# Minibinder design against a bacterial rubrerythrin diiron-binding domain-containing protein

Target sequence: MRVFNGYDVLQFAIRVEENGEAFYRETASMMVDNDVRDLFTRLAGEEINHKKTFEGMLAQLRDYQPPETYDGEYLMYLKSYIDGKAIFKDHPKIPEMAKARDREGALDFAIQREADSILYYEEMKKFAGEKHASVIDRIIAEERNHFVTLVAAKANRA

Starting binder: MRPLTRKERFERLVARFIRQADEIDRLRRENPGGSPATRRVLDLAYNQVDGLALYFLALARGE

Co-folded model of the target and the binder:
Amino acid sequence: MRVFNGYDVLQFAIRVEENGEAFYRETASMMVDNDVRDLFTRLAGEEINHKKTFEGMLAQLRDYQPPETYDGEYLMYLKSYIDGKAIFKDHPKIPEMAKARDREGALDFAIQREADSILYYEEMKKFAGEKHASVIDRIIAEERNHFVTLVAAKANRA
Amino acid sequence: MRPLTRKERFERLVARFIRQADEIDRLRRENPGGSPATRRVLDLAYNQVDGLALYFLALARGE
Repeated sequence: MRVFNGYDVLQFAIRVEENGEAFYRETASMMVDNDVRDLFTRLAGEEINHKKTFEGMLAQLRDYQPPETYDGEYLMYLKSYIDGKAIFKDHPKIPEMAKARDREGALDFAIQREADSILYYEEMKKFAGEKHASVIDRIIAEERNHFVTLVAAKANRA
Repeated sequence: MRPLTRKERFERLVARFIRQADEIDRLRRENPGGSPATRRVLDLAYNQVDGLALYFLALARGE
């Protein structure tokens, strides 16, 4: 039985930030609206800063393992894609959010992602100990600001 | 070496997210007696990458 620990929690936090940066960067590249494109580009940069903060915490644990590369499994991706319906059946509304170049769908998904990140980081504090709690709370405050900014951008349908 | 197309970039992201989801599923199976906090963290991590996988899969398909 593999023991789940604070190393895993921090590694997942790093992944949350890496995945968030990728989301914002790639969706920004699709946006026609300059204001949303600039917003997503800025948020991608802030995700990188959060990643670096979590990487610093992880380095103190001394059991760091580098991320596994995925390039050698590209053909397995195609098989998982065909059989992937089971992995996706619990999120029926996400395809509607993912319509390409749909500003409202991208903002809706971004808002959901910020909320989910806040929930993850609140739970993460239970594993990180008191010495990291204030830094994690600062990141949570920044994620709440991202949430508010995205909601405001959605309300402004320019 | 040519740059990846947008579709190819999205497909690579989907593969990354599916691999991450598979790792989290493995951790859930390996920690069946985990605390409520452990289960909640693993569920939150899984749902996030699962949602990202579906989002970029839909983008790659052009929906």

All structures and binding effects here are computed predictions, and none of these binders was made or measured.

## 1. p.Leu42Asp + p.Leu57Glu

In the binder's second helix, Leu42 rested against target Phe4 and Leu57 against target Tyr81. Predicted affinity decreased sharply. Asp42 stayed beside Phe4, Glu57 had no lasting contact, and the binder shifted. Carboxylates were probably poor replacements for leucines facing aromatic rings.

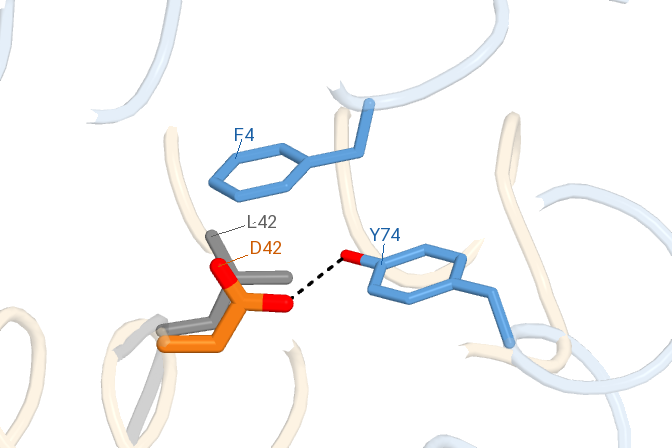
p.Leu42Asp near target Phe4 and Tyr74, with the old side chain gray, the new one orange and target residues blue. These views use one predicted model apiece and draw its polar contacts as dashes; some don't hold up in repeat predictions, and the text doesn't count them.

## 2. p.Arg12His + p.Phe17Thr

On the binder's first helix, Arg12 had no regular partner, while Phe17 lay against target Asn19. The mutations decreased predicted affinity. The binder docked differently, with His12 reaching target Val151 and Thr17 disengaged. Losing the broad phenyl ring may have loosened the original fit.

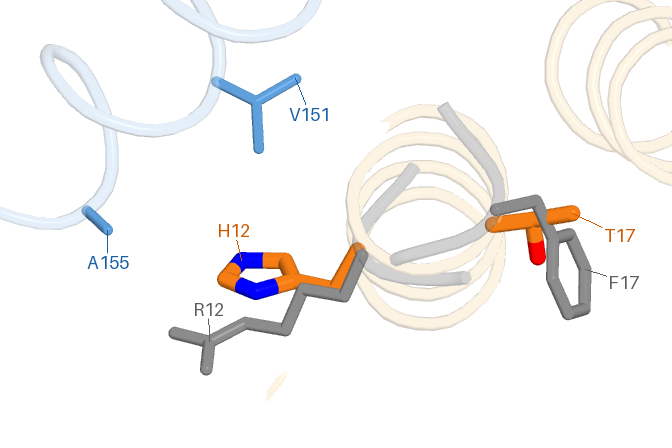
p.Arg12His + p.Phe17Thr, with target Val151 and Ala155.

## 3. p.Gln48Val

Binder Gln48, midway along the second helix, touched target Val16 and hydrogen-bonded to Ser117. Predicted affinity held steady. Valine traded both contacts for one with target Asp116, suggesting that the hydrogen bond was dispensable.

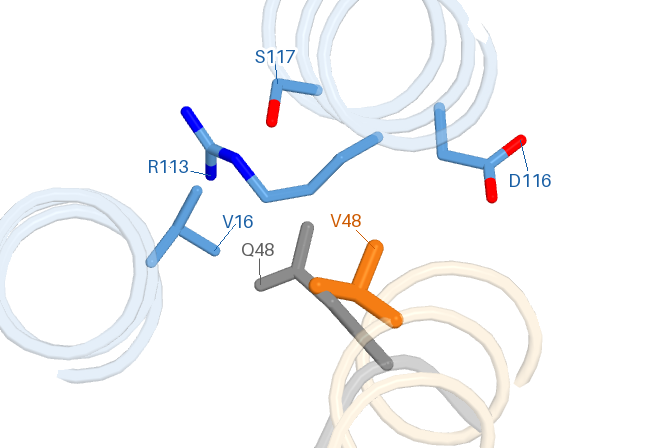
p.Gln48Val among target Val16, Arg113, Asp116 and Ser117.

## 4. p.Leu54Met + p.Ala58Ile

Late in the second helix, binder Leu54 met target Phe88, His91 and Ile94, and binder Ala58 met Pro95. A large decrease in predicted affinity followed. The variant could not be placed reliably on the target, so its contacts were unknown. Crowding by the bulkier isoleucine was one possible cause.

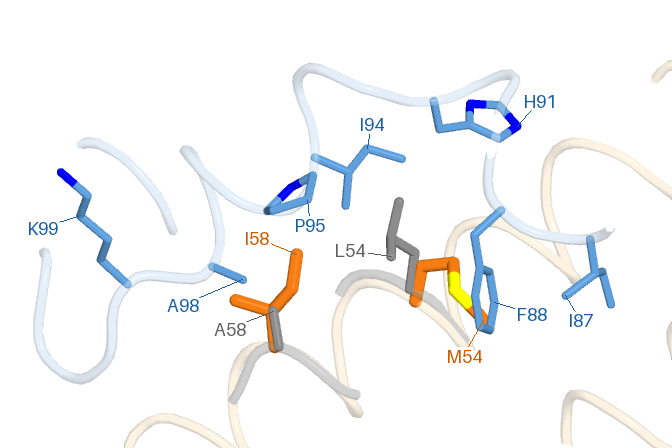
p.Leu54Met + p.Ala58Ile laid onto the earlier pose, near target Phe88, His91, Ile94 and Pro95.

## 5. p.Tyr55Phe

From the second helix, binder Tyr55 reached target Phe23, Thr27, Ile94, Met97, Ala98 and Phe109. Removing its hydroxyl left predicted affinity about the same. Phenylalanine kept most of these neighbors, exchanging Ile94 and Ala98 for Ala100, so this largely hydrophobic pocket apparently did not need the polar group.

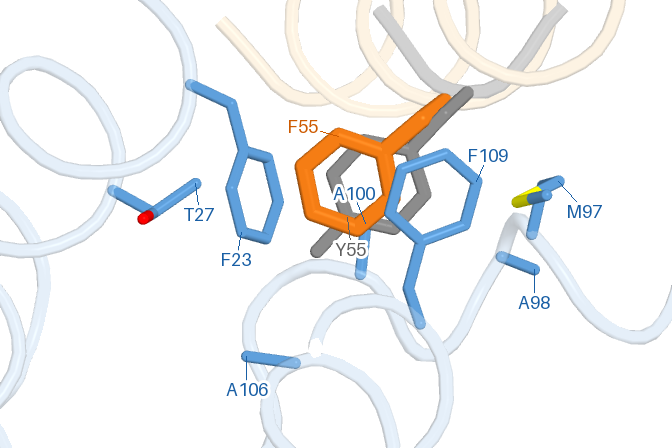
p.Tyr55Phe with target Phe23, Thr27, Met97 and Phe109.

## 6. p.Leu27Val

Binder Leu27, near the end of the first helix, contacted target Arg2 and Phe12. Predicted affinity increased, and this variant became the working design. Val27 settled against target Phe4 instead, and the shorter side chain may have fitted better beside the target's N-terminal loop. Two contacts also appeared elsewhere, from binder Arg16 to the target's Glu18 backbone and from binder Ala58 to target Met97, but both had arisen in variant 5 without benefit.

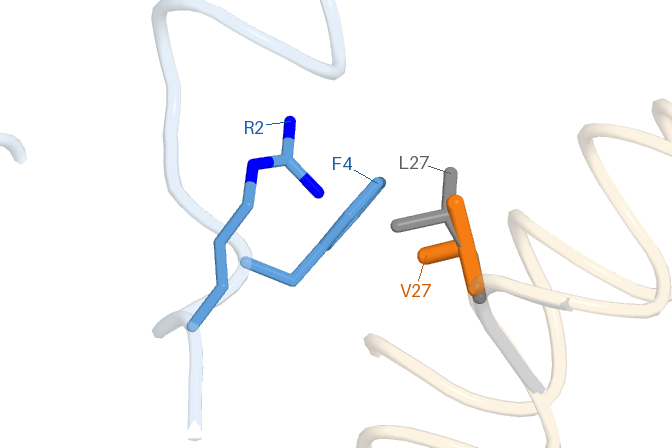
p.Leu27Val beside target Arg2 and Phe4.

## 7. p.Arg61Ile

In the working design, binder Arg61 ended the second helix without a persistent target contact. There was no appreciable change in predicted affinity. Isoleucine found no partner either, consistent with a peripheral position.

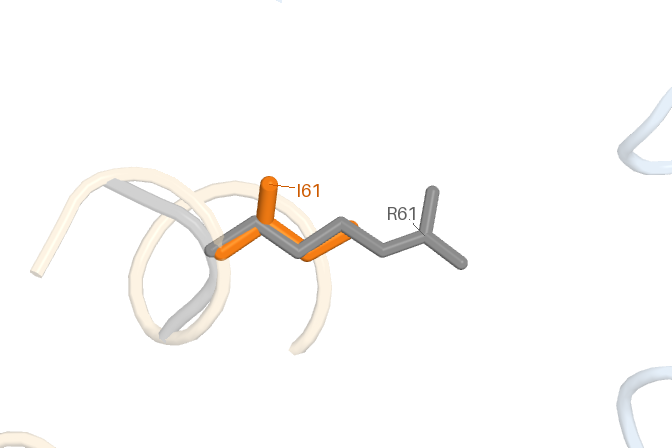
p.Arg61Ile, with no target residue close enough to draw.

## 8. p.Pro36Tyr + p.Leu54Met

Binder Pro36, at the start of the second helix, was clear of the target, and Leu54 now only grazed target Lys93 and Ile94. Predicted affinity was essentially unchanged. Tyr36 stayed unengaged, while Met54 lay against target His91 and Ile94. Tolerance of methionine here pointed toward Ile58 as the trouble in variant 4, although the backgrounds differed.

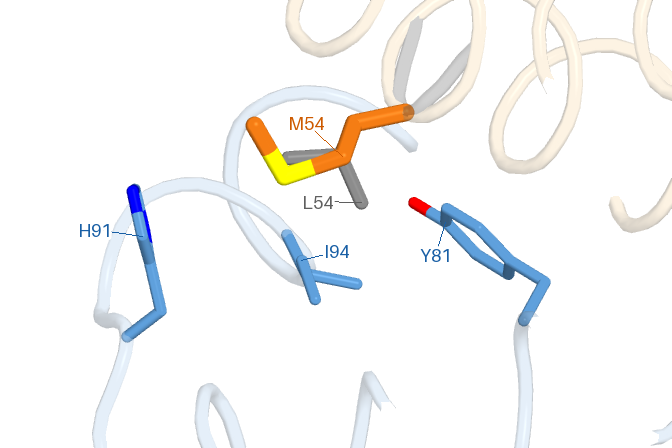
p.Leu54Met near target Tyr81, His91 and Ile94.

## 9. p.Arg9Lys + p.Leu42Ala + p.Leu54Ile + p.Tyr55Leu

Binder Arg9, in the first helix, formed a salt bridge with target Glu26. Leu42 touched target Phe4 and Phe12, Leu54 skimmed Lys93 and Ile94, and Tyr55 filled its pocket while hydrogen-bonding to the Ala100 backbone. Together, the mutations decreased predicted affinity. Ile54 gained neighbors and Leu55 retained target Phe23 and Phe109, but Lys9 scarcely reached Glu26 and Ala42 lost contact. Those two losses were plausible causes, though neither was isolated.

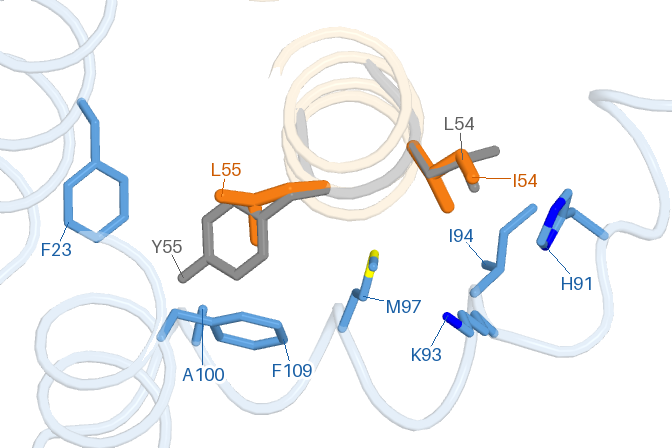
p.Leu54Ile + p.Tyr55Leu with target Phe23, His91, Ile94, Met97 and Phe109.

## 10. p.Leu44Ile + p.Gln48Glu

Binder Leu44 leaned on target Leu119 and Tyr120, one helical turn from Gln48 and its contacts with Val16 and Ser117. The pair was neutral for predicted affinity. Ile44 added target Asp116, and Glu48 replaced the Ser117 hydrogen bond with a salt bridge to target Arg113. The cost of stripping water from the new charge may have offset that attraction.

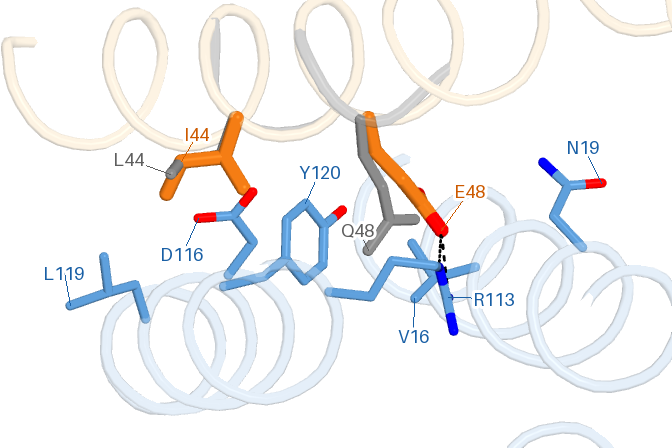
p.Leu44Ile + p.Gln48Glu near target Val16, Arg113, Asp116, Leu119 and Tyr120.

## 11. p.Phe10Tyr

Binder Phe10, early in the first helix, covered target Glu26 and Met30. Predicted affinity stayed level. Tyrosine kept only Glu26, and binder Arg6 also left Met30, so these Met30 contacts seemed to matter little.

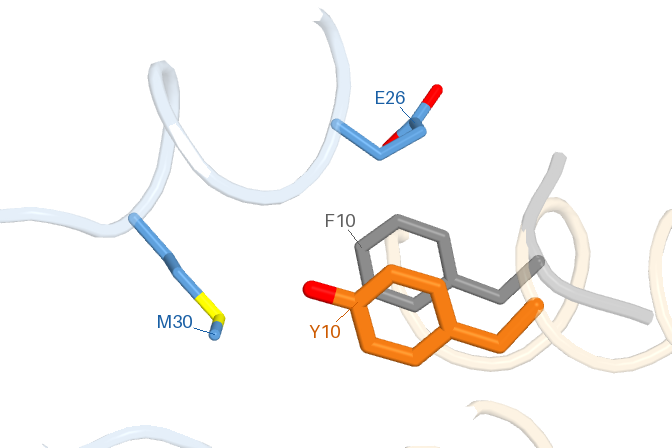
p.Phe10Tyr beside target Glu26 and Met30.

## 12. p.Ile18Val + p.Gln48Leu

In the working design, first-helix Ile18 lacked a stable partner, while Gln48 still met target Val16 and Ser117. An increase in predicted affinity made this variant the working design. Val18 engaged target Tyr77 and Tyr81, and Leu48 spanned Val16, Asp116, Ser117 and Tyr120. Leucine reaches farther than the valine tried earlier and probably filled this site better, although Val18 could equally have contributed.

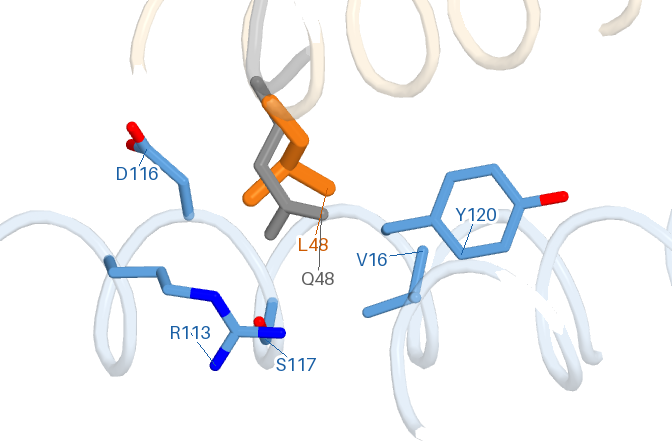
p.Gln48Leu among target Val16, Asp116, Ser117 and Tyr120.

## 13. p.Val49Phe + p.Asp50Glu + p.Gly51Ser + p.Tyr55Leu

Along the second helix, binder Val49 brushed target Asn19, Asp50 hydrogen-bonded to Tyr81, Gly51 just reached Phe109, and Tyr55 occupied the Phe23 and Phe109 pocket. Predicted affinity increased, and all four mutations entered the working design.

Phe49 lay against target Arg15 and Val16, Glu50 against Phe88, Ser51 against Phe109, and Leu55 against Phe23, Met97 and Phe109. Binder Asp22 gained a salt bridge to target Lys85, and binder Asn47 a hydrogen bond to Asp116. Larger side chains at 49 to 51 may have closed gaps, but no single mutation could be credited. Leu55, also present in variant 9, was at least compatible with a gain.

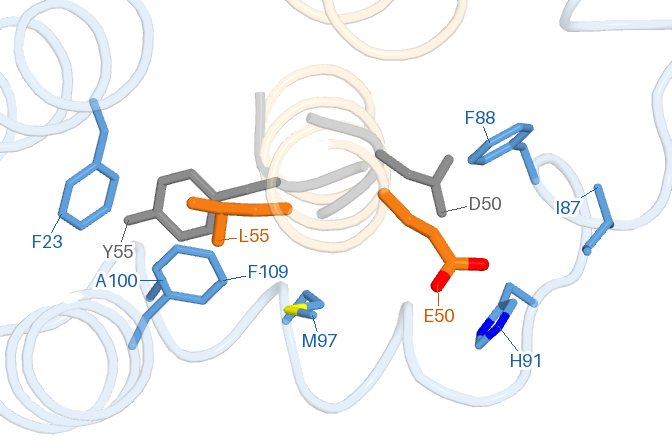
p.Asp50Glu + p.Tyr55Leu with target Phe23, Phe88, Met97 and Phe109.

## 14. p.Arg16Gln + p.Phe17Lys + p.Glu30Gln + p.Ala37Leu

On the first helix, binder Arg16 lightly touched target Glu18, Asn19 and Ala22, Phe17 met Asn19, and Glu30 grazed Arg2. Second-helix Ala37 sat against target Phe127. Predicted affinity decreased steeply. No dependable binding arrangement emerged, leaving the cause open. Phe17 had been removed, as in variant 2, and Leu37 might have crowded Phe127.

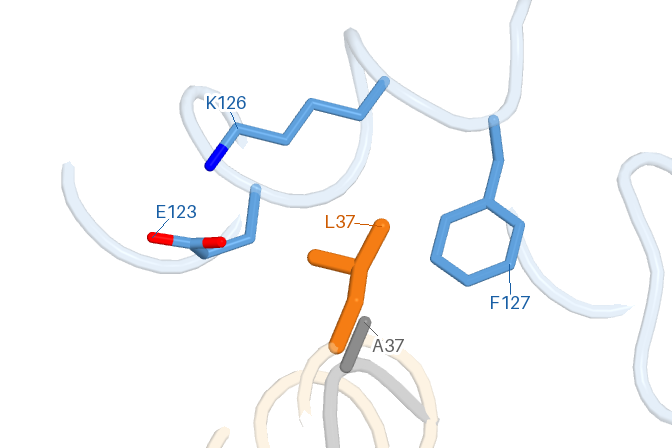
p.Ala37Leu near target Glu123, Lys126 and Phe127.

## 15. p.Val41Ile + p.Asn47Pro + p.Phe56Tyr + p.Gly62Tyr

In the second helix, binder Val41 nestled among target Phe4, Val9, Tyr120, Glu123 and Phe127. Asn47 bonded to target Asp116, Phe56 met Phe23 and Glu26, and Gly62 skirted Arg101. The result was a large decrease in predicted affinity. The binder adopted another orientation, with Ile41 at target Met30 and Phe109, Pro47 at Asn19, Tyr56 at Tyr120 and Tyr62 at Phe127. Proline, which lacks a backbone NH, may have disrupted the helix.

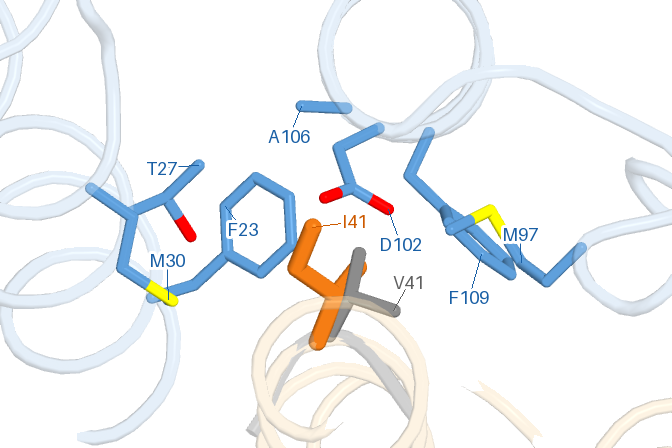
p.Val41Ile in the variant's pose, near target Met30, Asp102 and Phe109.

## 16. p.Ala15Leu + p.Leu48Met + p.Leu52Val + p.Leu59Gly

First-helix Ala15 of the binder touched target Leu78. On the second helix, Leu48 spanned target Val16, Asp116, Ser117 and Tyr120, Leu52 met Asn19, Phe23 and Phe109, and Leu59 met Met30 and Arg101. These changes greatly decreased predicted affinity. The first three positions kept their partners, but Gly59 retained only a faint contact with Arg101. Binder Gln20 and Asn47 also lost their hydrogen bonds. Glycine and valine may have both thinned the interface and weakened the helix.

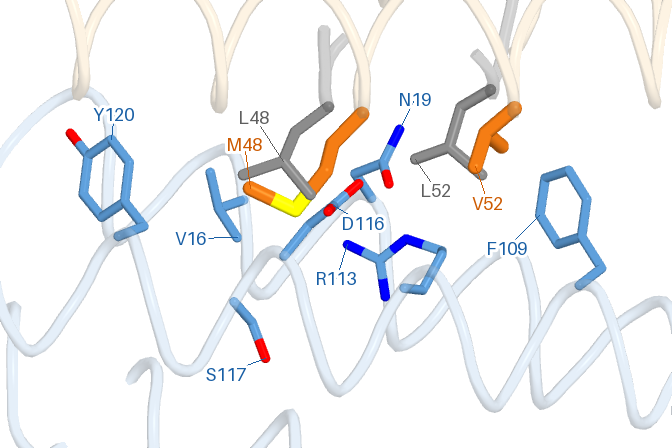
p.Leu48Met + p.Leu52Val with target Val16, Asn19, Phe109, Asp116 and Tyr120.

## 17. p.Arg12Lys + p.Glu23Asp + p.Glu30Trp + p.Leu48Arg

On the first helix, binder Arg12 now touched target Leu75, Glu23 paired with Arg15, and Glu30 brushed Arg2. Leu48 held its site beside target Val16 and Tyr120. Predicted affinity decreased. Lys12 and Asp23 lost contact, Trp30 reached target Met1, and Arg48 gave up Tyr120. The binder's Asp22 salt bridge and Asn47 hydrogen bond also disappeared. Aspartate was probably too short to reach Arg15, and arginine may have sat poorly near target Arg113.

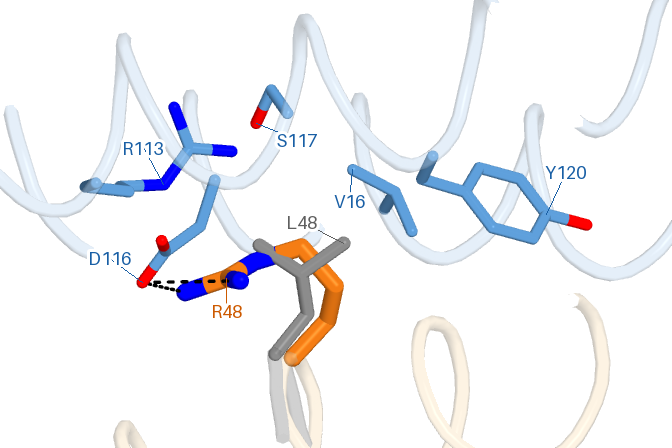
p.Leu48Arg among target Val16, Arg113, Asp116, Ser117 and Tyr120.

## The best design and what the target favors

Variant 13 was the best overall, with a confidently modelled interface and a large increase in predicted affinity over the start. It carried p.Ile18Val + p.Leu27Val + p.Gln48Leu + p.Val49Phe + p.Asp50Glu + p.Gly51Ser + p.Tyr55Leu.

Final binder: MRPLTRKERFERLVARFVRQADEIDRVRRENPGGSPATRRVLDLAYNLFESLALLFLALARGE

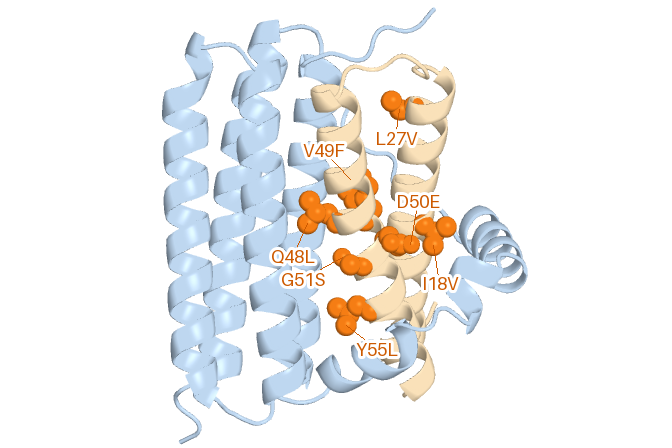
The final complex, with the target pale blue, the binder pale orange and the mutated side chains as orange spheres.

The predictions favored an intact, largely hydrophobic second helix. Binder Val41 and Leu42 covered the target's Phe4 region, Leu44 and Leu48 met Tyr120, and Phe49 lay over Arg15 and Val16. Binder Leu52, Leu55 and Phe56 gathered around target Phe23, with Leu54, Ala58 and Leu59 continuing along Ile94, Met97 and Met30. Position 55 needed a hydrophobic side chain but apparently neither a ring nor a hydroxyl.

On the first helix, the predictions favored compact valines at 18 and 27, the latter being the only gain traced to one mutation. They also favored keeping Phe17 and the long charged side chains that linked binder Arg9 to target Glu26 and binder Glu23 to target Arg15.

The changes to avoid came from combined mutations, so each remained a suspect only: acidic residues at 42 or 57, alanine at 42, extra bulk at 37 or 58, proline at 47, arginine at 48 and glycine at 59.